Client: The target is a flavodoxin family protein from uncultured Veillonella sp., possibly one domain of it. The site spans a strand and neighbouring helices and loops.

Target sequence: MSTIILYSSLTGNTKSVAEAMASVMPEGTPCVPVKEAPANLGDYDTVFLGFWVDRGTANKEATKLIETLTNKHIVFFATLGMYADSDHARESIEKASALLPNKESL

Starting minibinder, 92 residues: QFWFYMERGNRKYLMIDMSDYPYDPDDRRRLADNPFPRPPTEEERRRFRERRRERAEGRYNKEKDRYEVVFRDGDGEVVRVIPAEEILRLAQ

Co-folded model of the target and the binder:
Amino acid sequence: MSTIILYSSLTGNTKSVAEAMASVMPEGTPCVPVKEAPANLGDYDTVFLGFWVDRGTANKEATKLIETLTNKHIVFFATLGMYADSDHARESIEKASALLPNKESL
Amino acid sequence: QFWFYMERGNRKYLMIDMSDYPYDPDDRRRLADNPFPRPPTEEERRRFRERRRERAEGRYNKEKDRYEVVFRDGDGEVVRVIPAEEILRLAQ
Repeated sequence: MSTIILYSSLTGNTKSVAEAMASVMPEGTPCVPVKEAPANLGDYDTVFLGFWVDRGTANKEATKLIETLTNKHIVFFATLGMYADSDHARESIEKASALLPNKESL
Repeated sequence: QFWFYMERGNRKYLMIDMSDYPYDPDDRRRLADNPFPRPPTEEERRRFRERRRERAEGRYNKEKDRYEVVFRDGDGEVVRVIPAEEILRLAQ
């Protein structure tokens, strides 16, 4: 099972989470900003994508990537500084998930 | 609770109560542009500023014989811990 960690970060908080997670993953797990996503991104079994919540969804840089992700397993890790334990948080990540090309079946 | 795990179908989500938000929480114009459920309270604004200074890192915990992701506040104190097995479970 191959895993890659991608992140979109502005003030460094999401980046620090991504790098911390990579440090406890199997050796050699790539951890790169979304701007540096490798050309072979589609070959990974699992993609972790880290973003910060902006305007009730993933930040803009992350949404551009999300709209192209078709990997078998997708894990979002989202940072937000307010309302993290609310319906707003749930709705924000659901909006980000809705941007994925492959829709969940019931 | 400083983080929340959620699953929906074959997708997994880790919500982290930590700020990477780019603007001053006192800037009302930026708040008006966001679909927030309500204006933030003074306590929420205070927590935002505190959590903006927080950082995560990986460490080995000798006492528990495990790797961990730890979150430290601006003073360097550990305020949150996620055991590595929880992160690894997300990858499966």

Consultant: Every structure and binding effect we discuss is computed, not measured. Each candidate mutates the incumbent, meaning the best binder so far.

Client: What about R38N? Binder loop residue R38 rests against target Y83 and hydrogen-bonds to it through the binder's backbone.

Consultant: Predicted affinity holds about level, so the starting design stays. N38 has no lasting target contact, which suggests this link to target Y83 is dispensable.

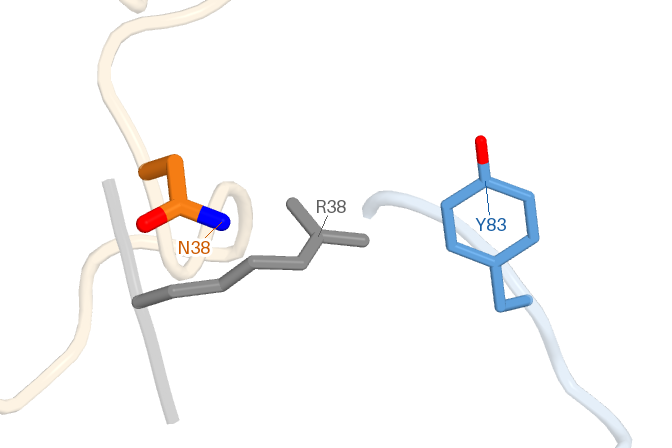
R38N beside target Y83, with the old side chain gray, the new one orange and target residues blue. These views use one predicted model apiece and draw its polar contacts as dashes; the discussion ignores those that don't recur across predictions.

Client: And L31F with I87H? Binder L31 has no steady partner on the target, while I87, in helix 3, meets target M21 and V24.

Consultant: Predicted affinity falls sharply, and no reliable binding arrangement emerges. Polar histidine may suit that hydrophobic patch poorly, but either mutation could be responsible.

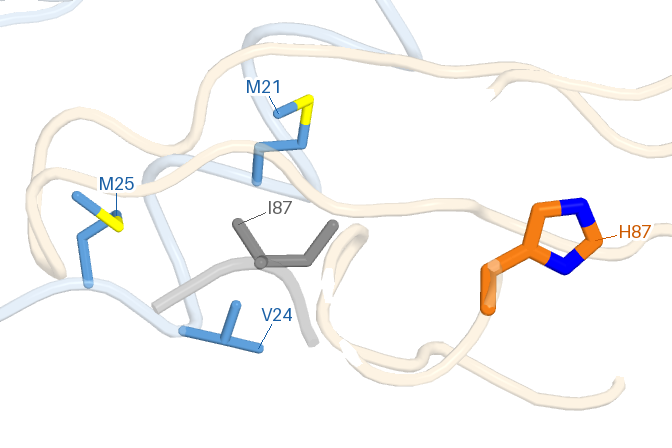
I87H overlaid on the earlier design's pose, near target M21, V24 and M25.

Client: What does E68Y do? Binder E68, in strand 4, only grazes target V24.

Consultant: It brings a large fall in predicted affinity, leaving the binder's placement uncertain. So slight an original contact does not explain this.

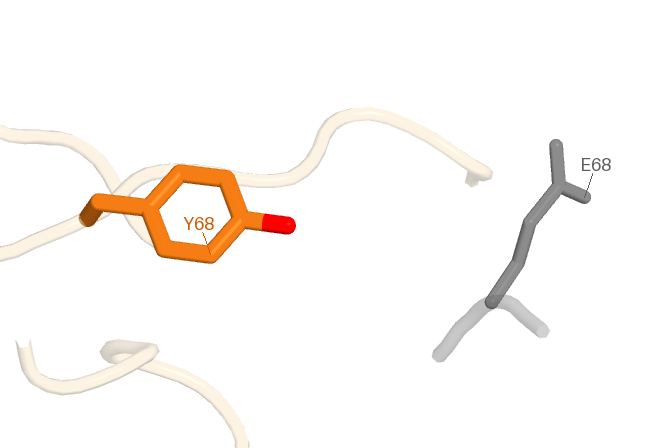
E68Y overlaid on the earlier design's pose, with no target residue close enough to draw.

Client: How about G9K with R11V? Binder G9 makes no regular contact; R11 hydrogen-bonds to target S97 and N102 and touches L100 and E104.

Consultant: Predicted affinity is essentially unchanged, and neither is kept. K9 stays free, while V11 lies against target I74 and F76. Hydrophobic contact may offset the lost hydrogen bonds.

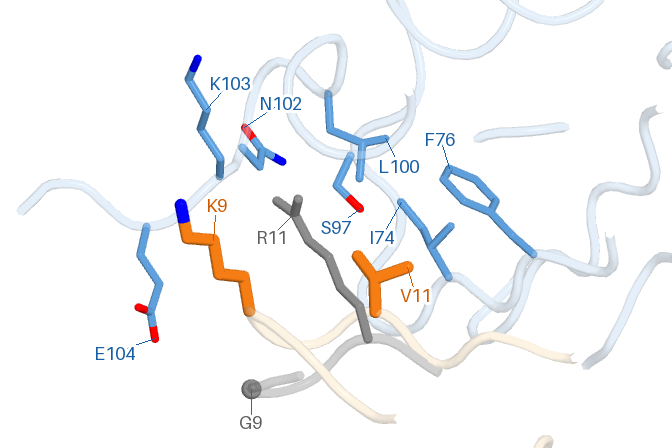
R11V and G9K, with target residues including I74, F76, S97 and E104.

Client: What of F4W with V69I? Binder F4 touches target A84 and D85, and V69 touches target A20, M21 and V24.

Consultant: Predicted affinity rises, making this candidate the incumbent. W4 retains target D85, I69 retains target A20 and V24, and binder M15 gains target A84. Larger hydrophobic side chains may fit more snugly, though neither mutation earns the credit alone.

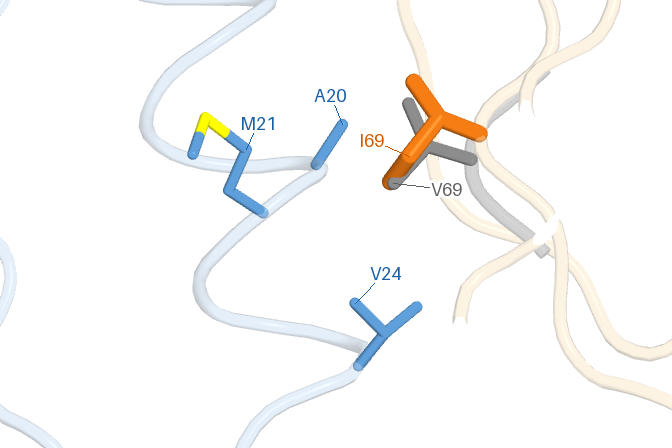
V69I beside target A20, M21 and V24.

Client: And E44Y with R52H, in helix 2? Binder E44 touches target M82 and hydrogen-bonds to Y83; binder R52's backbone bonds to target N13.

Consultant: There is little change in predicted affinity, so the incumbent stands. Y44 keeps target M82 but loses the Y83 bond. H52 adds target T11 and preserves the backbone bond, which presumably needs no particular side chain.

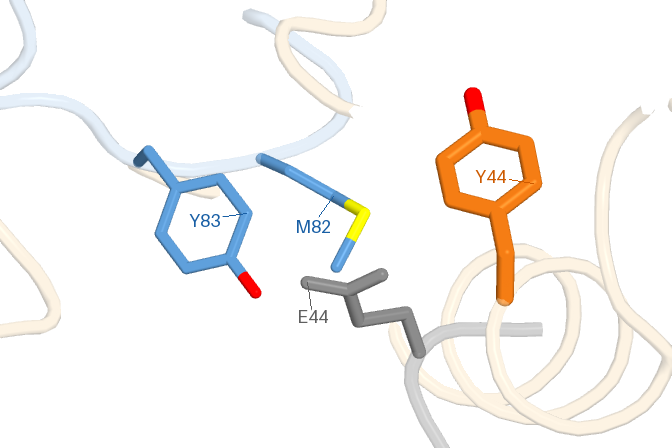
E44Y beside target M82 and Y83.

Client: What happens with L90P? Binder L90, near the end of helix 3, sits against target F48 and V75.

Consultant: Predicted affinity rises, and L90P is carried forward. P90 has no steady target contact, but binder L88 now reaches target M21 and V24, and binder S19 forms a backbone bond with target L80. Proline may reshape the helix end and let the binder settle differently.

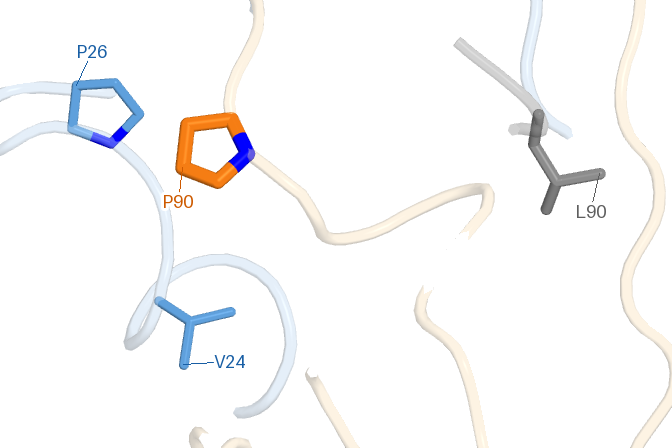
L90P near target V24 and P26, with the old binder overlaid on the new pose.

Client: How about E54Q with G58A? Binder E54 brushes target N13, and G58, in strand 3, skims target A20, S23 and V24.

Consultant: The pair raises predicted affinity and joins the incumbent. Q54 remains marginal, while A58 nestles against target A20 and V24. Binder R11 also gains a salt bridge to target E104. Alanine's methyl plausibly fills a small hydrophobic gap, but its effect is not isolated.

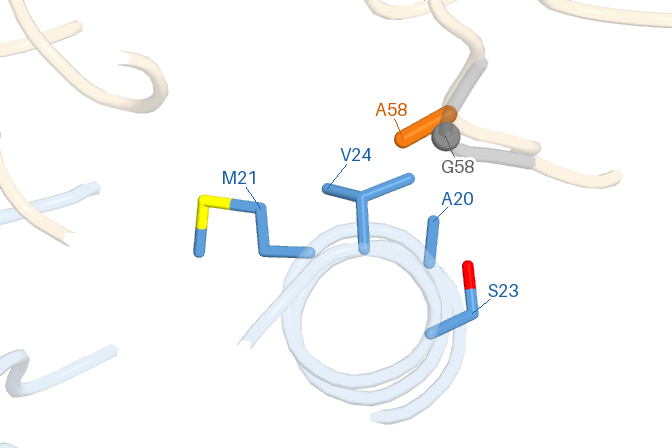
G58A beside target A20, M21, S23 and V24.

Client: And D20Y with D33L? Binder D20 hydrogen-bonds throughout target S9 to T14; binder D33 only brushes target V53, R55, G81 and H88.

Consultant: Predicted affinity falls. Neither new residue holds a target contact. A small carboxylate suits that loop's hydroxyls and backbone amides, so losing it is the likely cause, although D33L may contribute.

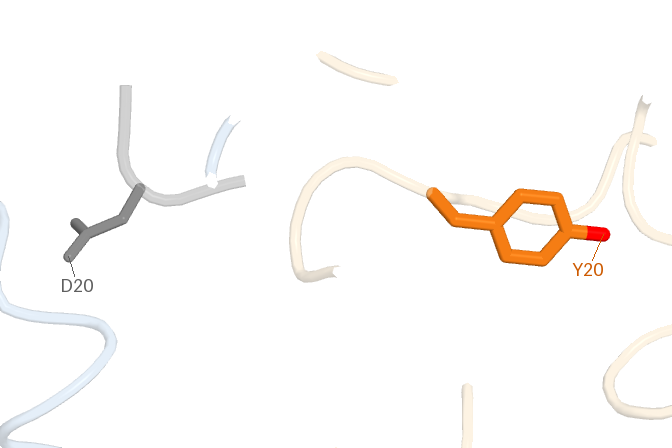
D20Y, with the old binder overlaid on the new pose and no target residue close enough to draw.

Client: What does L14V do? Binder L14, in strand 2, pairs its backbone with target F76 and A78 and leans on F77.

Consultant: It lowers predicted affinity. V14 keeps the same partners, but binder N10 loses its backbone bond to target I74. Shorter valine may fill the space less well and shift the pairing nearby.

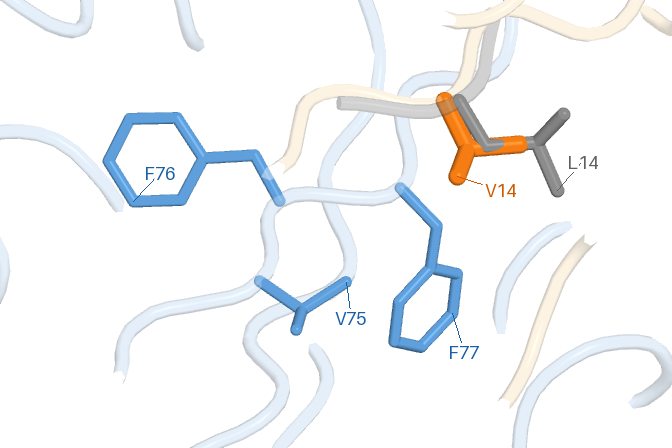
L14V beside target V75, F76 and F77.

Client: What about I16L with D17Y? Binder I16 touches target V17 and pairs with the A78 and L80 backbone. Binder D17 contacts target M82 and bonds to the Y83 and A84 backbone.

Consultant: Predicted affinity falls steeply. L16 preserves the pairing, whereas Y17 touches only target L80, and binder E44 loses contacts with target M82 and Y83. Losing aspartate's hydrogen bonds may loosen that region, though the two effects cannot be separated.

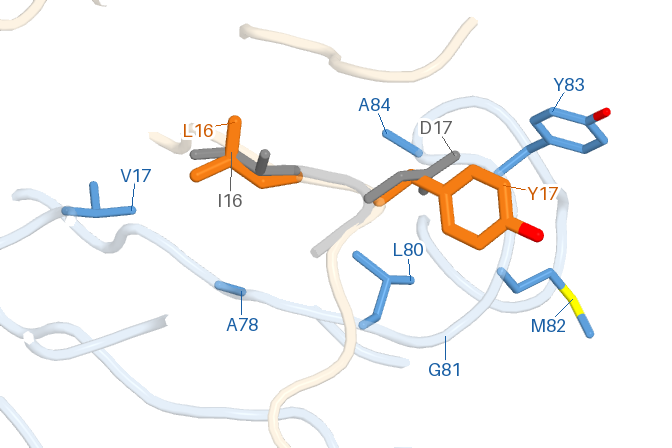
D17Y and I16L, with target residues including V17, L80, M82, Y83 and A84.

Client: And F71A? Binder F71, in strand 4, makes only glancing contact with target V17.

Consultant: The fall in predicted affinity is large. A71 has no lasting target contact, and distant contacts shift. The ring may support the binder's own fold; its direct contact explains little.

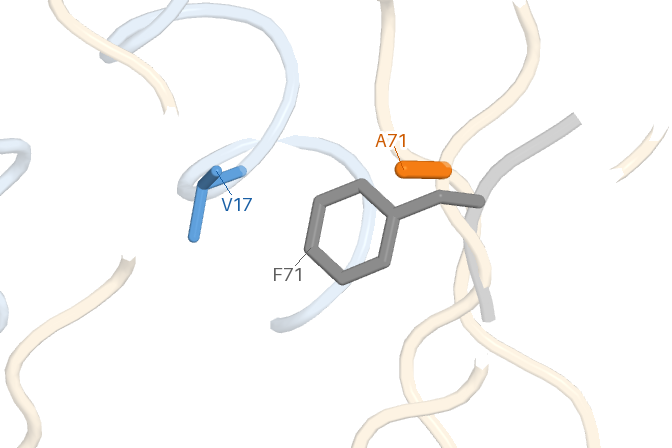
F71A near target V17.

Client: How does L14S fare? It replaces the same binder leucine beside target F77.

Consultant: Predicted affinity falls far below the incumbent's. S14 retains the backbone bonds and target F77, but binder R11 and Y13 lose hydrogen bonds to target S97. Together with valine, this suggests that both size and hydrophobicity matter here.

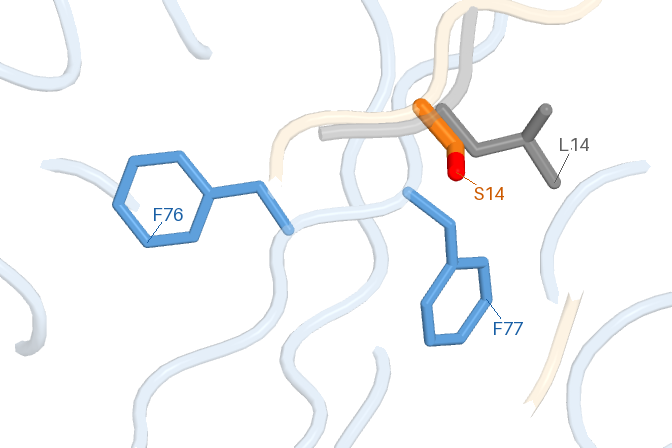
L14S beside target F76 and F77.

Client: What of K12F? Binder K12 pairs its backbone with target I74 and F76 and lies against V75.

Consultant: Predicted affinity falls heavily. F12 merely skims target V75 and F76, and the backbone bonds from binder positions 10 and 12 disappear. The bulky ring may pry the strands apart.

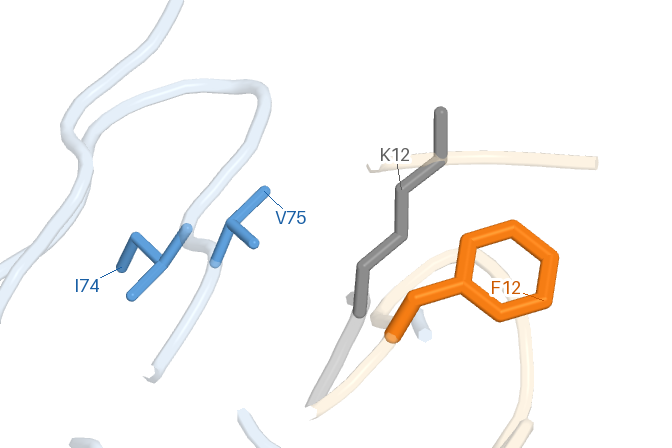
K12F beside target I74 and V75.

Client: And Y13D with A32Q? Binder Y13 covers target F76 and I93 and hydrogen-bonds to S97; binder A32 has no regular target contact.

Consultant: This candidate shows a large fall in predicted affinity. D13 still meets target F76 and I93, bonding to the F76 backbone, but loses S97; Q32 stays free. Charge on a hydrophobic surface is a plausible cause, though A32Q cannot be excluded.

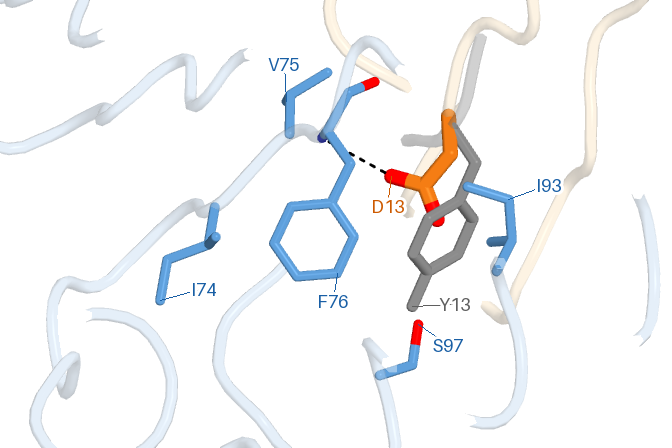
Y13D among target I74, V75, F76, I93 and S97.

Client: How about E44P with R47N? Binder E44 touches target M82 and bonds to Y83, which binder R47 just brushes.

Consultant: Predicted affinity falls. P44 keeps only target M82, and N47 has no steady partner. The E44Y candidate loses the same bond without evident cost, so proline disturbing helix 2, or the loss of R47, seems a likelier explanation.

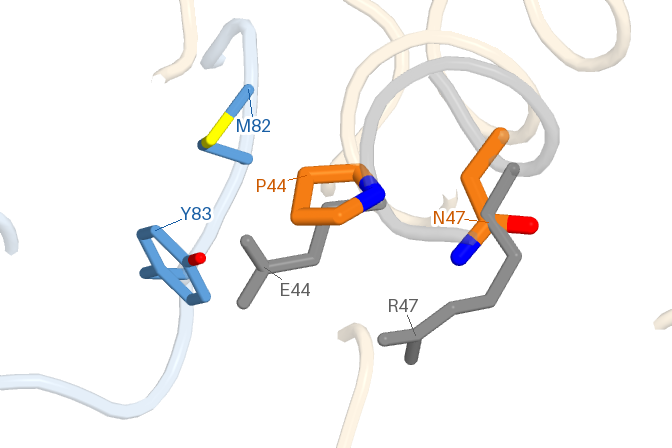
E44P and R47N near target M82 and Y83.

Client: What does W4S do? Binder W4 rests against target D85.

Consultant: Predicted affinity stays about the same, and the incumbent remains. S4 keeps that contact and bonds to target A84's backbone. Either bulk matters little here or the new bond compensates.

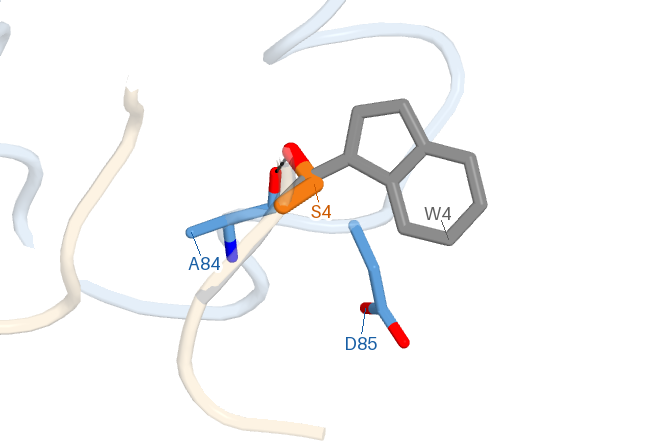
W4S beside target A84 and D85.

Client: Which design is best overall?

Consultant: The one carrying F4W, E54Q, G58A, V69I and L90P. Its predicted affinity is far above the starting design's, and its interface is modelled with confidence.

Final sequence: QFWWYMERGNRKYLMIDMSDYPYDPDDRRRLADNPFPRPPTEEERRRFRERRRQRAEARYNKEKDRYEIVFRDGDGEVVRVIPAEEILRPAQ

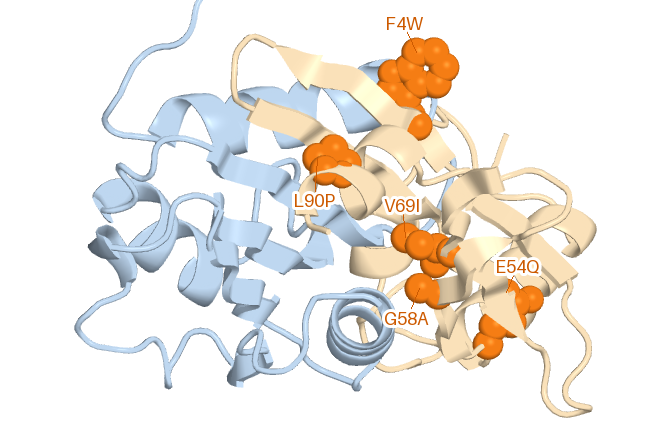
The whole final complex, with the target pale blue, the binder pale orange and side chains that differ from the start as orange spheres.

Client: What does this target want from a binder?

Consultant: The predictions favor a binder strand paired along target I74 to L80. On that binder strand, they prefer flexible K12 to a ring, full-sized hydrophobic L14 to smaller residues, and probably aromatic Y13 to an acid. Binder D17 and D20 appear to need small carboxylates that hydrogen-bond into target loops, though that evidence comes from paired mutations.

Against target A20, M21 and V24, the favored design presents nonpolar A58, I69 and L88, with proline preferred to leucine at binder position 90. Binder positions 4, 9, 11, 38 and 52 tolerate the replacements tried.

The predictions argue against bulky rings at binder positions 12, 17 and 20, and more tentatively against histidine at 87 or proline at 44. They also favor keeping binder E68 and F71, even though both hardly reach the target.